# Side-chain edits in a minibinder for a RelE/ParE family toxin

The target was a RelE/ParE family toxin, or possibly one domain of it, from a type II toxin-antitoxin system of Alphaproteobacteria. Its modelled binding site comprised the end of a helix, the long loop after it, and a neighboring strand leading into a second loop.

Target sequence: MAHKIVFRPTAAEDLKQLYLYIAEEAGHDRAGAYLGRIEAACMTLQTFPERGTVRDRVLPGLRIIGFERSAAIAFRVTGDTVEVLRILRRGQDIPDAWPGD

Starting sequence of the 90-residue helical binder: MTKEERALKLLIKAIEKLLAKKNPKAYERLVKKAKKEFEKIKDAEGSLEKVIKLVFKILQEVVKNVDDEEEFDDVDEKLFKKLEEVVHEQ

Co-folded model of the target and the binder:
């Protein structure tokens, strides 16, 4: 089976905040286009999930990929599921606490 | 040139861009490792998938030797896009 992509509530909130930020700065059309592109980048993890830099010391299985020099996509792979944990704006520190339940 | 060979070439170019000037010892070591591991898998069943996994495995070692993580992330993103093109060629 192909990998299933799941957005954790924290990542969904990150996407909402990113949309609102861009919409205020540059309008809803640009915000929507950006969100479309970053969501598509997340979806590429369905076929090649073993990408990016591994940050096992932060959270076992944590991986980071960059997006357009503007954001980082933080995710982990568990079996056949890819969990998108956070969408971090460029310059954010990697948090110590993660949604892992 | 096979898809497997093209994928290796893309990896070597990425290693060169990130390390050849700033960390030539790591550059030489990781290129040699990539070529050695490639030779073990290039003719195996499922070789393209194995080479793609090798690419990302080697990149995990590359990032440990890079000072500029933003440059690494950019190179990694661009390399992935080129690998997708190789995988989907007829």
């Amino acid at each position: 089976m192909a990998h299933k992509i799941v957005f954790r509530p924290t990542a969904a909130e990150d996407l909402k905040q990113l949309y609102l930020y861009i919409a205020e700065e540059a309008g809803h059309d640009r915000a929507g286009a950006y969100l479309g592109r970053i969501e598509a980048a997340c979806m590429t993890l369905q076929t090649f999930p073993e990408r990016g830099t591994v940050r096992d010391r932060v959270l076992p299985g944590l991986r980071i990929i960059g997006f357009e020099r503007s954001a980082a996509i933080a995710f982990r792979v568990t079996g056949d599921t890819v969990e998108v944990l956070r969408i971090l704006r460029r310059g954010q520190d990697i948090p110590d606490a993660w949604p892992g339940d | 040139m096979t898809k497997e060979e093209r994928a290796l070439k893309l990896l070597i170019k990425a290693i060169e861009k990130l390390l050849a000037k700033k960390n030539p010892k790591a550059y030489e070591r990781l290129v040699k490792k990539a070529k050695k591991e490639f030779e073990k898998i290039k003719d195996a069943e499922g070789s393209l998938e194995k080479v793609i996994k090798l690419v990302f495995k080697i990149l995990q070692e590359v990032v440990k030797n890079v000072d500029d993580e933003e440059e690494f992330d950019d190179v990694d993103e661009k390399l992935f896009k080129k690998l997708e093109e190789v995988v989907h060629e007829q």

All structures and binding outcomes described here were computed, not measured. Each trial made one edit to the binder and was compared with the baseline, the best design up to that point.

## The target's strand and adjacent loop

Trial 1 introduced p.Asp73Leu in binder helix 4, where the aspartate had rested against target Gly66. Carrying this edit, the binder was predicted to bind far better than the baseline. Leu73 lay against target Ile64 and Ile65, suggesting that this nonpolar stretch of strand suited a hydrocarbon better than a carboxylate, which is costly to remove from water. Binder Phe72 also gained contact with target Gly52, and binder Asp74 and Asp76 formed salt bridges with target Arg90 and Arg51, respectively. The edit was carried forward.

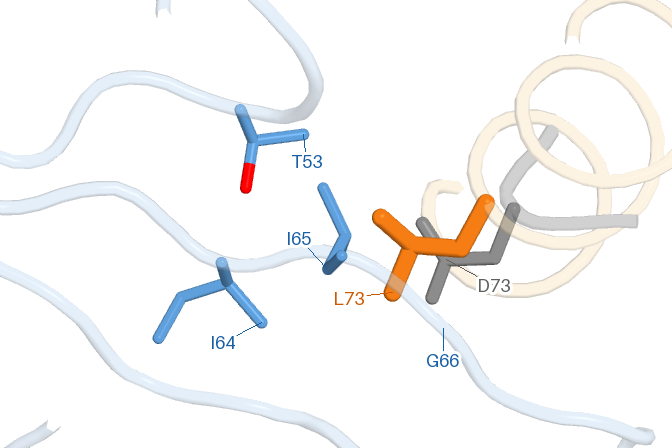
The p.Asp73Leu edit, with the old side chain in gray, the new one in orange, and target Thr53, Ile64, Ile65 and Gly66 in blue. The close-ups each come from a single predicted structure, whose polar contacts are dashed; some don't hold up in repeat predictions, and the text doesn't count them.

In trial 2, p.Leu73Val replaced the leucine that touched target Ile64 and Ile65. The computed verdict on binding was strongly unfavorable, and Leu73 stayed. The complex could not be modelled reliably, leaving no contacts to interpret. Hydrophobicity alone seemed insufficient: valine has a shorter reach than leucine, and its β-branching is less compatible with a helix.

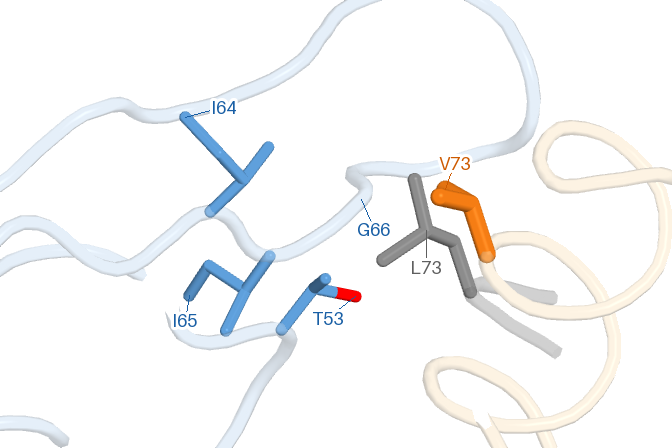
The p.Leu73Val edit with target Thr53, Ile64, Ile65 and Gly66.

Trial 3 modified binder helix 3 through p.Phe56Gln, exchanging a ring that had contacted target Phe48 and Arg51. Predicted affinity rose sharply, and the edit joined the baseline. Gln56 touched target Phe48 and Glu50 and hydrogen-bonded to the Glu50 backbone. A slender, flexible side chain probably fitted this loop better than a rigid ring. Among other shifts, binder Leu73 reached target Thr53 and binder Leu83 reached target Phe48, while the salt bridge from binder Asp74 to target Arg90 disappeared.

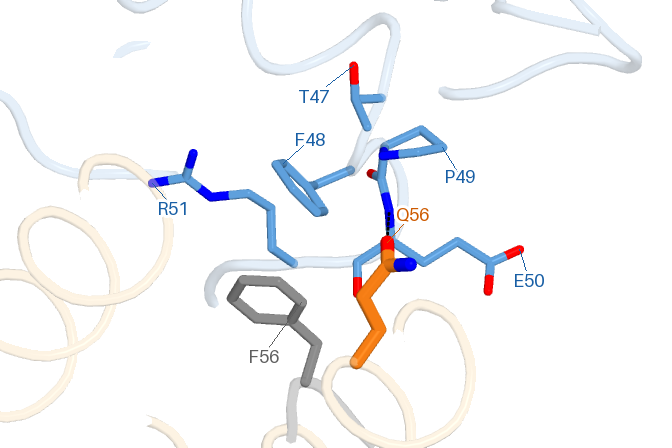
The p.Phe56Gln edit with target Phe48, Pro49, Glu50 and Arg51.

Trial 4 made p.Asp76Val in helix 4, where the aspartate had lain against target Arg51, formed a salt bridge with it and hydrogen-bonded to the backbone of target Gly52. The modelled interaction lost much of its strength against the baseline, so Asp76 was retained. No dependable binding geometry emerged. Valine can make neither polar interaction, which offered a plausible explanation.

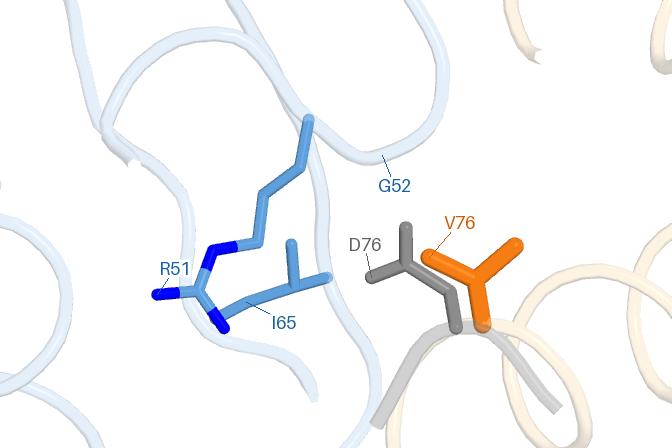
The p.Asp76Val edit with target Arg51, Gly52 and Ile65.

## Along binder helix 4

Trial 5 placed p.Glu84Tyr toward the end of helix 4, where the glutamate had touched target Thr44 and Phe48. Predicted affinity after the edit was improved, and Tyr84 was adopted. The tyrosine kept both contacts and added target Thr47. Its flat, uncharged ring may have covered this threonine and phenylalanine surface better than a carboxylate could.

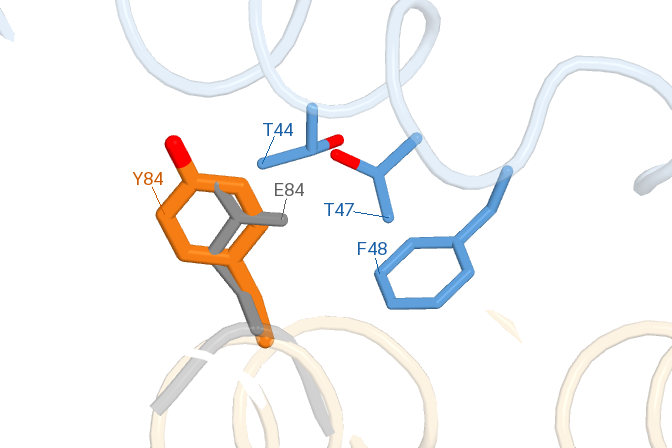
The p.Glu84Tyr edit with target Thr44, Thr47 and Phe48.

One helical turn earlier, trial 6 applied p.Phe80Asp to a residue seated against target Phe48 and Arg51. Against the baseline, the edit was predicted to yield a far poorer binder, and it was dropped. Asp80 formed a salt bridge with target Arg51 and a hydrogen bond to target Thr44, but no longer touched Phe48. Binder Gln56 lost its hydrogen bond, and binder Leu73 and Tyr84 lost target Thr53 and Thr47, respectively. The cost of placing a charge beside an aromatic patch probably outweighed the new polar bonds.

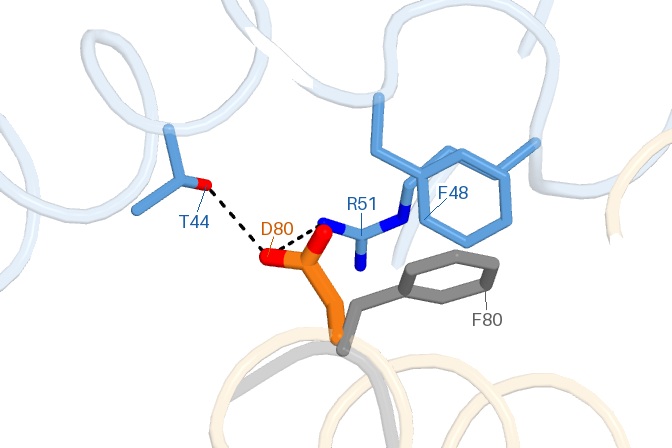
The p.Phe80Asp edit with target Thr44, Phe48 and Arg51.

Trial 7 tested p.Glu69Trp near the start of helix 4. The glutamate had touched and hydrogen-bonded to target Thr53 and formed a salt bridge with target Arg55. With tryptophan, the binder was impaired in predicted binding, and Glu69 remained. Trp69 made no persistent contact with the target, so the large ring apparently offered nothing in return for the lost polar interactions.

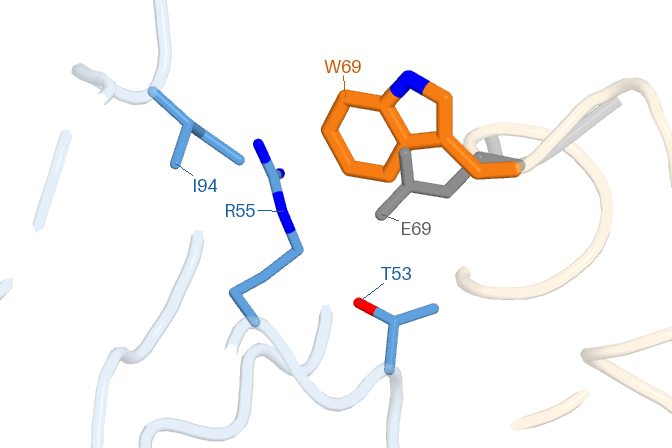
The p.Glu69Trp edit with target Thr53, Arg55 and Ile94.

In trial 8, p.Glu77Leu replaced a glutamate that lay on target Phe67 and hydrogen-bonded to the backbone of target Glu68. The predicted effect on binding was highly unfavorable, and the baseline stood. Leu77 touched both residues but could not supply the hydrogen bond. The salt bridge between binder Asp74 and target Arg69 was also lost, although binder His88 gained contact with target Thr47. This stretch of target backbone appeared to need a polar partner.

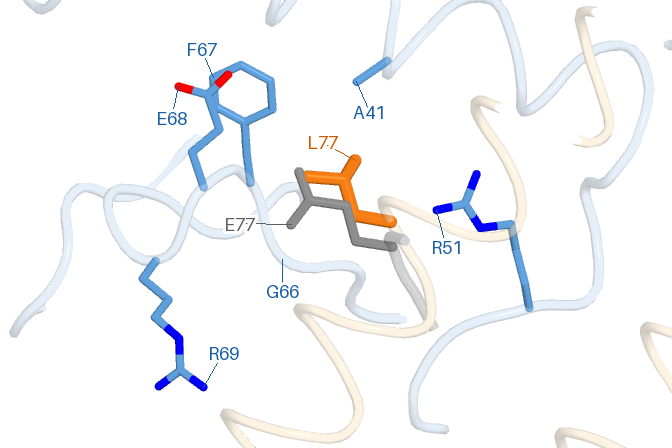
The p.Glu77Leu edit with target Gly66, Phe67, Glu68 and Arg69.

## The surface around target Thr47 and Phe48

Trial 9 altered the binder through p.His88Asn, near its C terminus, where the histidine had only grazed target Thr47. Predicted affinity held roughly steady, and the edit was not kept. Asn88 had no consistent target partner, as might be expected at a peripheral position.

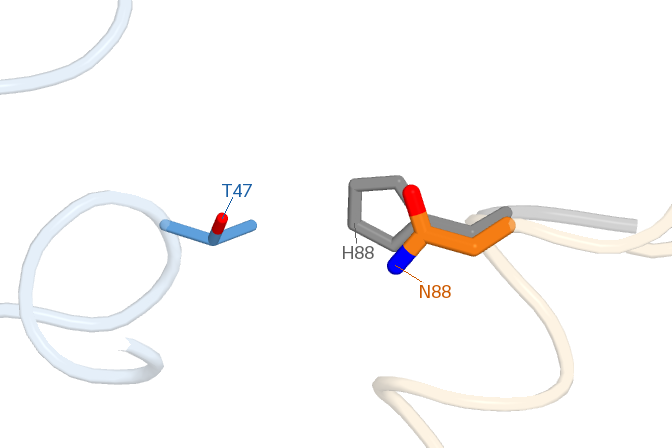
The p.His88Asn edit with target Thr47.

Trial 10 introduced p.Gln56Tyr, where the glutamine had contacted target Phe48 and Glu50 and hydrogen-bonded to the latter's backbone. The variant's modelled interaction was much weaker than that of the baseline, which kept Gln56. Tyr56 leaned on target Arg51 instead, and binder Asp76 lost its salt bridge to that arginine. Binder Leu73 and Leu83 lost target Thr53 and Phe48, respectively, while binder Phe80 gained target Thr44. Like the original phenylalanine, the bulky ring may have disturbed the seating of helix 4.

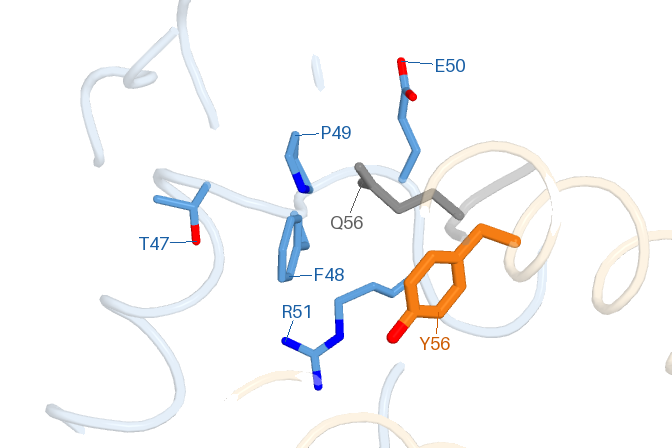
The p.Gln56Tyr edit with target Phe48, Pro49, Glu50 and Arg51.

In trial 11, p.Tyr84Ile exchanged the ring spanning target Thr44, Thr47 and Phe48 for a branched aliphatic group. Computed affinity after the edit was reduced, and Tyr84 stayed. Ile84 touched the same residues, and binder Glu70 gained a salt bridge with target Arg90, so the contacts did not explain the decline. A flat ring may simply have matched the surface better.

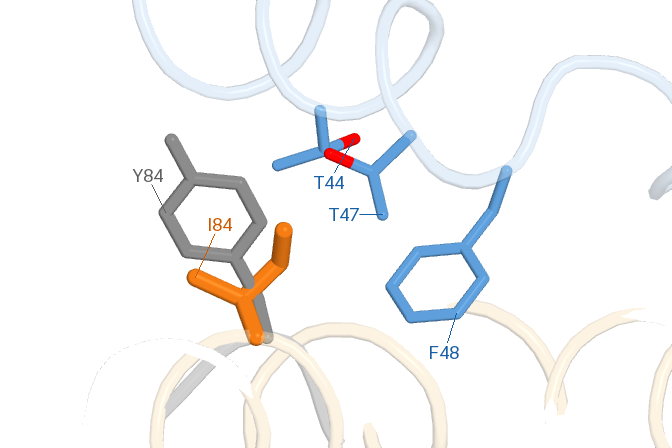
The p.Tyr84Ile edit with target Thr44, Thr47 and Phe48.

Trial 12, p.Phe80Tyr, added a hydroxyl to the ring lying against target Phe48 and Arg51. The edit was predicted to leave binding essentially unchanged and was not adopted. Tyr80 preserved both contacts, suggesting that there was room for the hydroxyl. Elsewhere, binder Gln60 gained a hydrogen bond to target Arg63, and binder Leu73 lost contact with target Ile65.

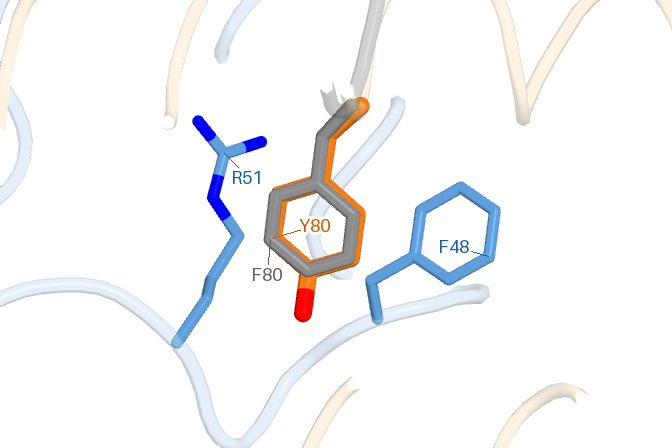
The p.Phe80Tyr edit with target Phe48 and Arg51.

Trial 13 made p.Ala7Met in binder helix 1, where the alanine had no lasting contact with the target. Carrying methionine, the binder showed improved predicted binding and became the baseline. Met7 reached target Phe48, and its long, nonpolar side chain probably helped to enclose that ring. In helix 3, binder Ile52 gained contact with target Thr47, and binder Gln60 hydrogen-bonded to target Arg63.

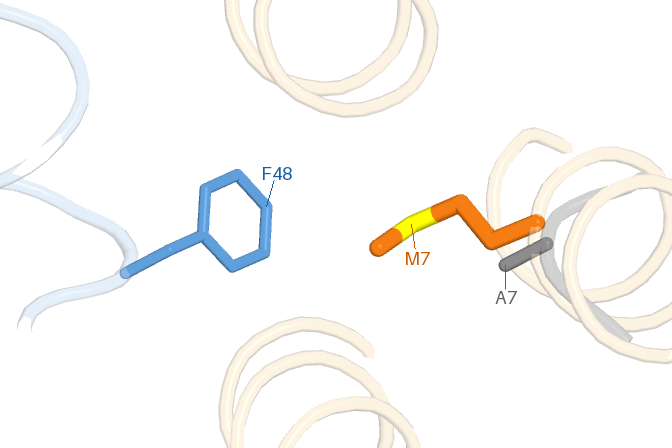
The p.Ala7Met edit with target Phe48.

## The target's Arg51 loop and preceding helix

In trial 14, p.Asp76Tyr replaced the aspartate that formed a salt bridge with target Arg51. The computed verdict was strongly unfavorable, and Asp76 was retained. Tyr76 rested on the arginine but could not balance its charge. Binder Gln60 traded its hydrogen bonds to target Gly52 and Arg63 for one to the backbone of target Glu50, and binder Glu69 lost its hydrogen bond to target Thr53. New contacts from binder Glu49 and Ile52 to target Met1 did not compensate. Together with the valine result, this suggested a need for the carboxylate.

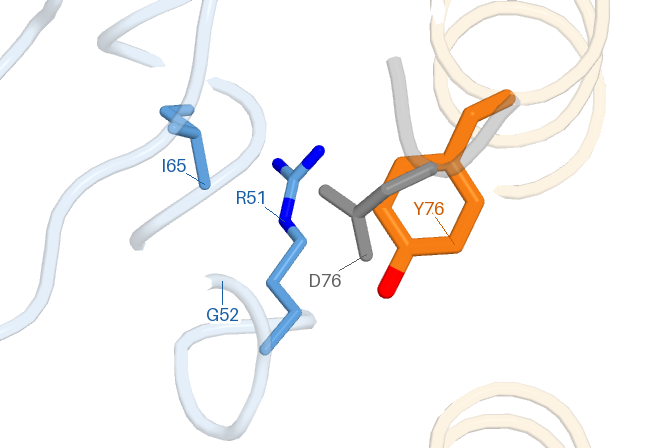
The p.Asp76Tyr edit with target Arg51, Gly52 and Ile65.

Trial 15 modified the binder through p.Gln56Met, at a glutamine that touched target Phe48 and hydrogen-bonded to the backbone of target Glu50. Predicted affinity stayed about level, and Gln56 remained. Met56 lay along target Phe48, Pro49 and Glu50 without that hydrogen bond. The bond therefore seemed replaceable, and a slim, flexible shape better explained what separated glutamine and methionine from the aromatic residues.

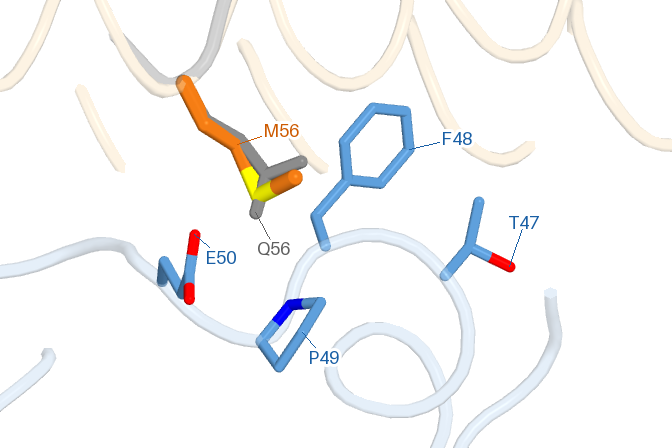
The p.Gln56Met edit with target Thr47, Phe48, Pro49 and Glu50.

Trial 16 applied p.Tyr84His to the residue covering target Thr44, Thr47 and Phe48. The modelled interaction kept approximately the strength of the baseline, and the edit was not carried forward. His84 touched only Thr44. Since isoleucine had kept all of tyrosine's partners and fared worse, ring shape may have mattered more than the breadth of contact.

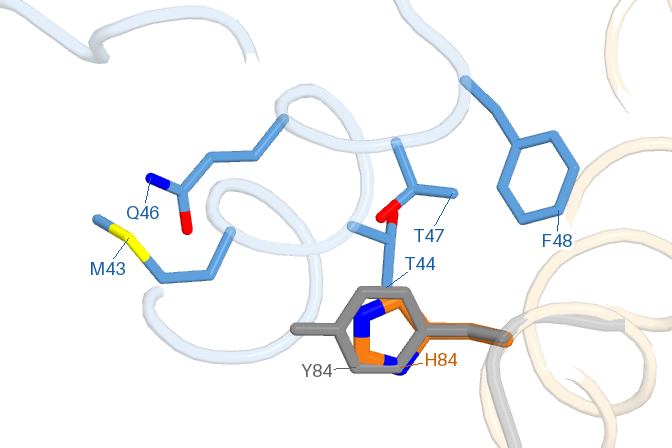
The p.Tyr84His edit with target Thr44, Thr47 and Phe48.

In trial 17, p.Phe80Ala substituted a methyl group for the side chain contacting target Phe48 and Arg51. Expected affinity after the edit was about the same, and Phe80 stayed. Ala80 still touched Arg51, and binder Asp76 now lay against that arginine too, but neither Ala80 nor binder Tyr84 reached Phe48. The ring thus appeared dispensable in this baseline, implying that the earlier penalty for aspartate arose more from its charge than from its small size.

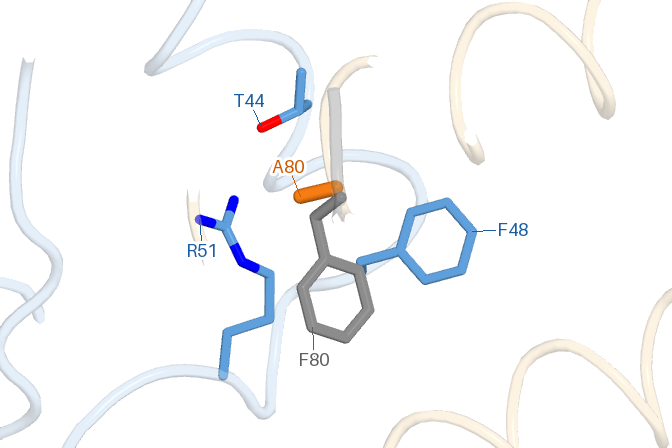
The p.Phe80Ala edit with target Thr44, Phe48 and Arg51.

Trial 18 introduced p.His88Trp, where the histidine made only glancing contact with target Thr47. Against the baseline, the variant was predicted to be a comparable binder, and His88 was kept. Trp88 hydrogen-bonded to Thr47, but such a bond at the rim probably added little because water could serve equally well.

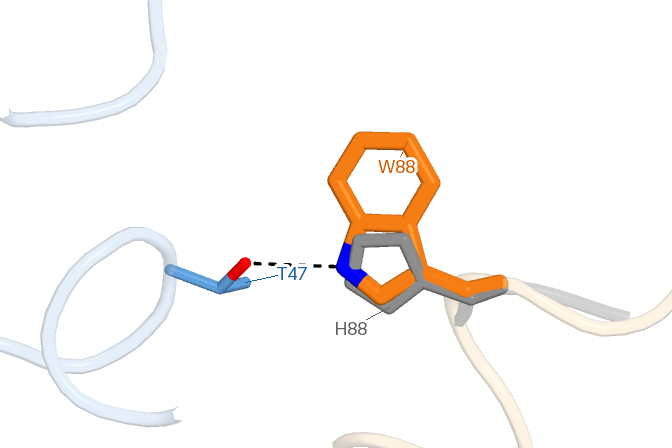
The p.His88Trp edit with target Thr47.

## The whole interface

The best design overall came from trial 13 and carried p.Ala7Met/p.Phe56Gln/p.Asp73Leu/p.Glu84Tyr. It was predicted to bind far better than the starting design, and its interface was modelled with confidence.

Final binder sequence: MTKEERMLKLLIKAIEKLLAKKNPKAYERLVKKAKKEFEKIKDAEGSLEKVIKLVQKILQEVVKNVDDEEEFLDVDEKLFKKLYEVVHEQ

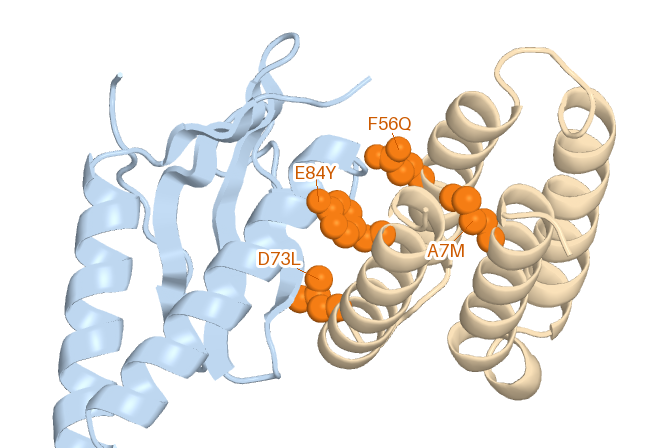
The final complex, with the target in pale blue, the binder in pale orange, and side chains that differ from the start as orange spheres.

The predictions favored nonpolar cover for two parts of the target. Against target Ile64 and Ile65, binder position 73 did best with leucine. Around target Phe48, alongside binder Ile52 and Leu83, the preferred residues were methionine at 7, a flexible glutamine or methionine at 56, and a flat tyrosine or histidine ring at 84. Binder position 80 accepted phenylalanine, tyrosine or alanine, and position 88 was indifferent to the residues tried.

The predictions also favored keeping the acidic residues of helix 4 that had specific partners: binder Asp76 with target Arg51, binder Glu77 with the backbone of target Glu68, and binder Glu69 with target Thr53 and Arg55. They argued against hydrophobic or aromatic replacements for these acids, aspartate at binder positions 73 and 80, aromatic rings at 56, and the β-branched residues tried at 73 and 84.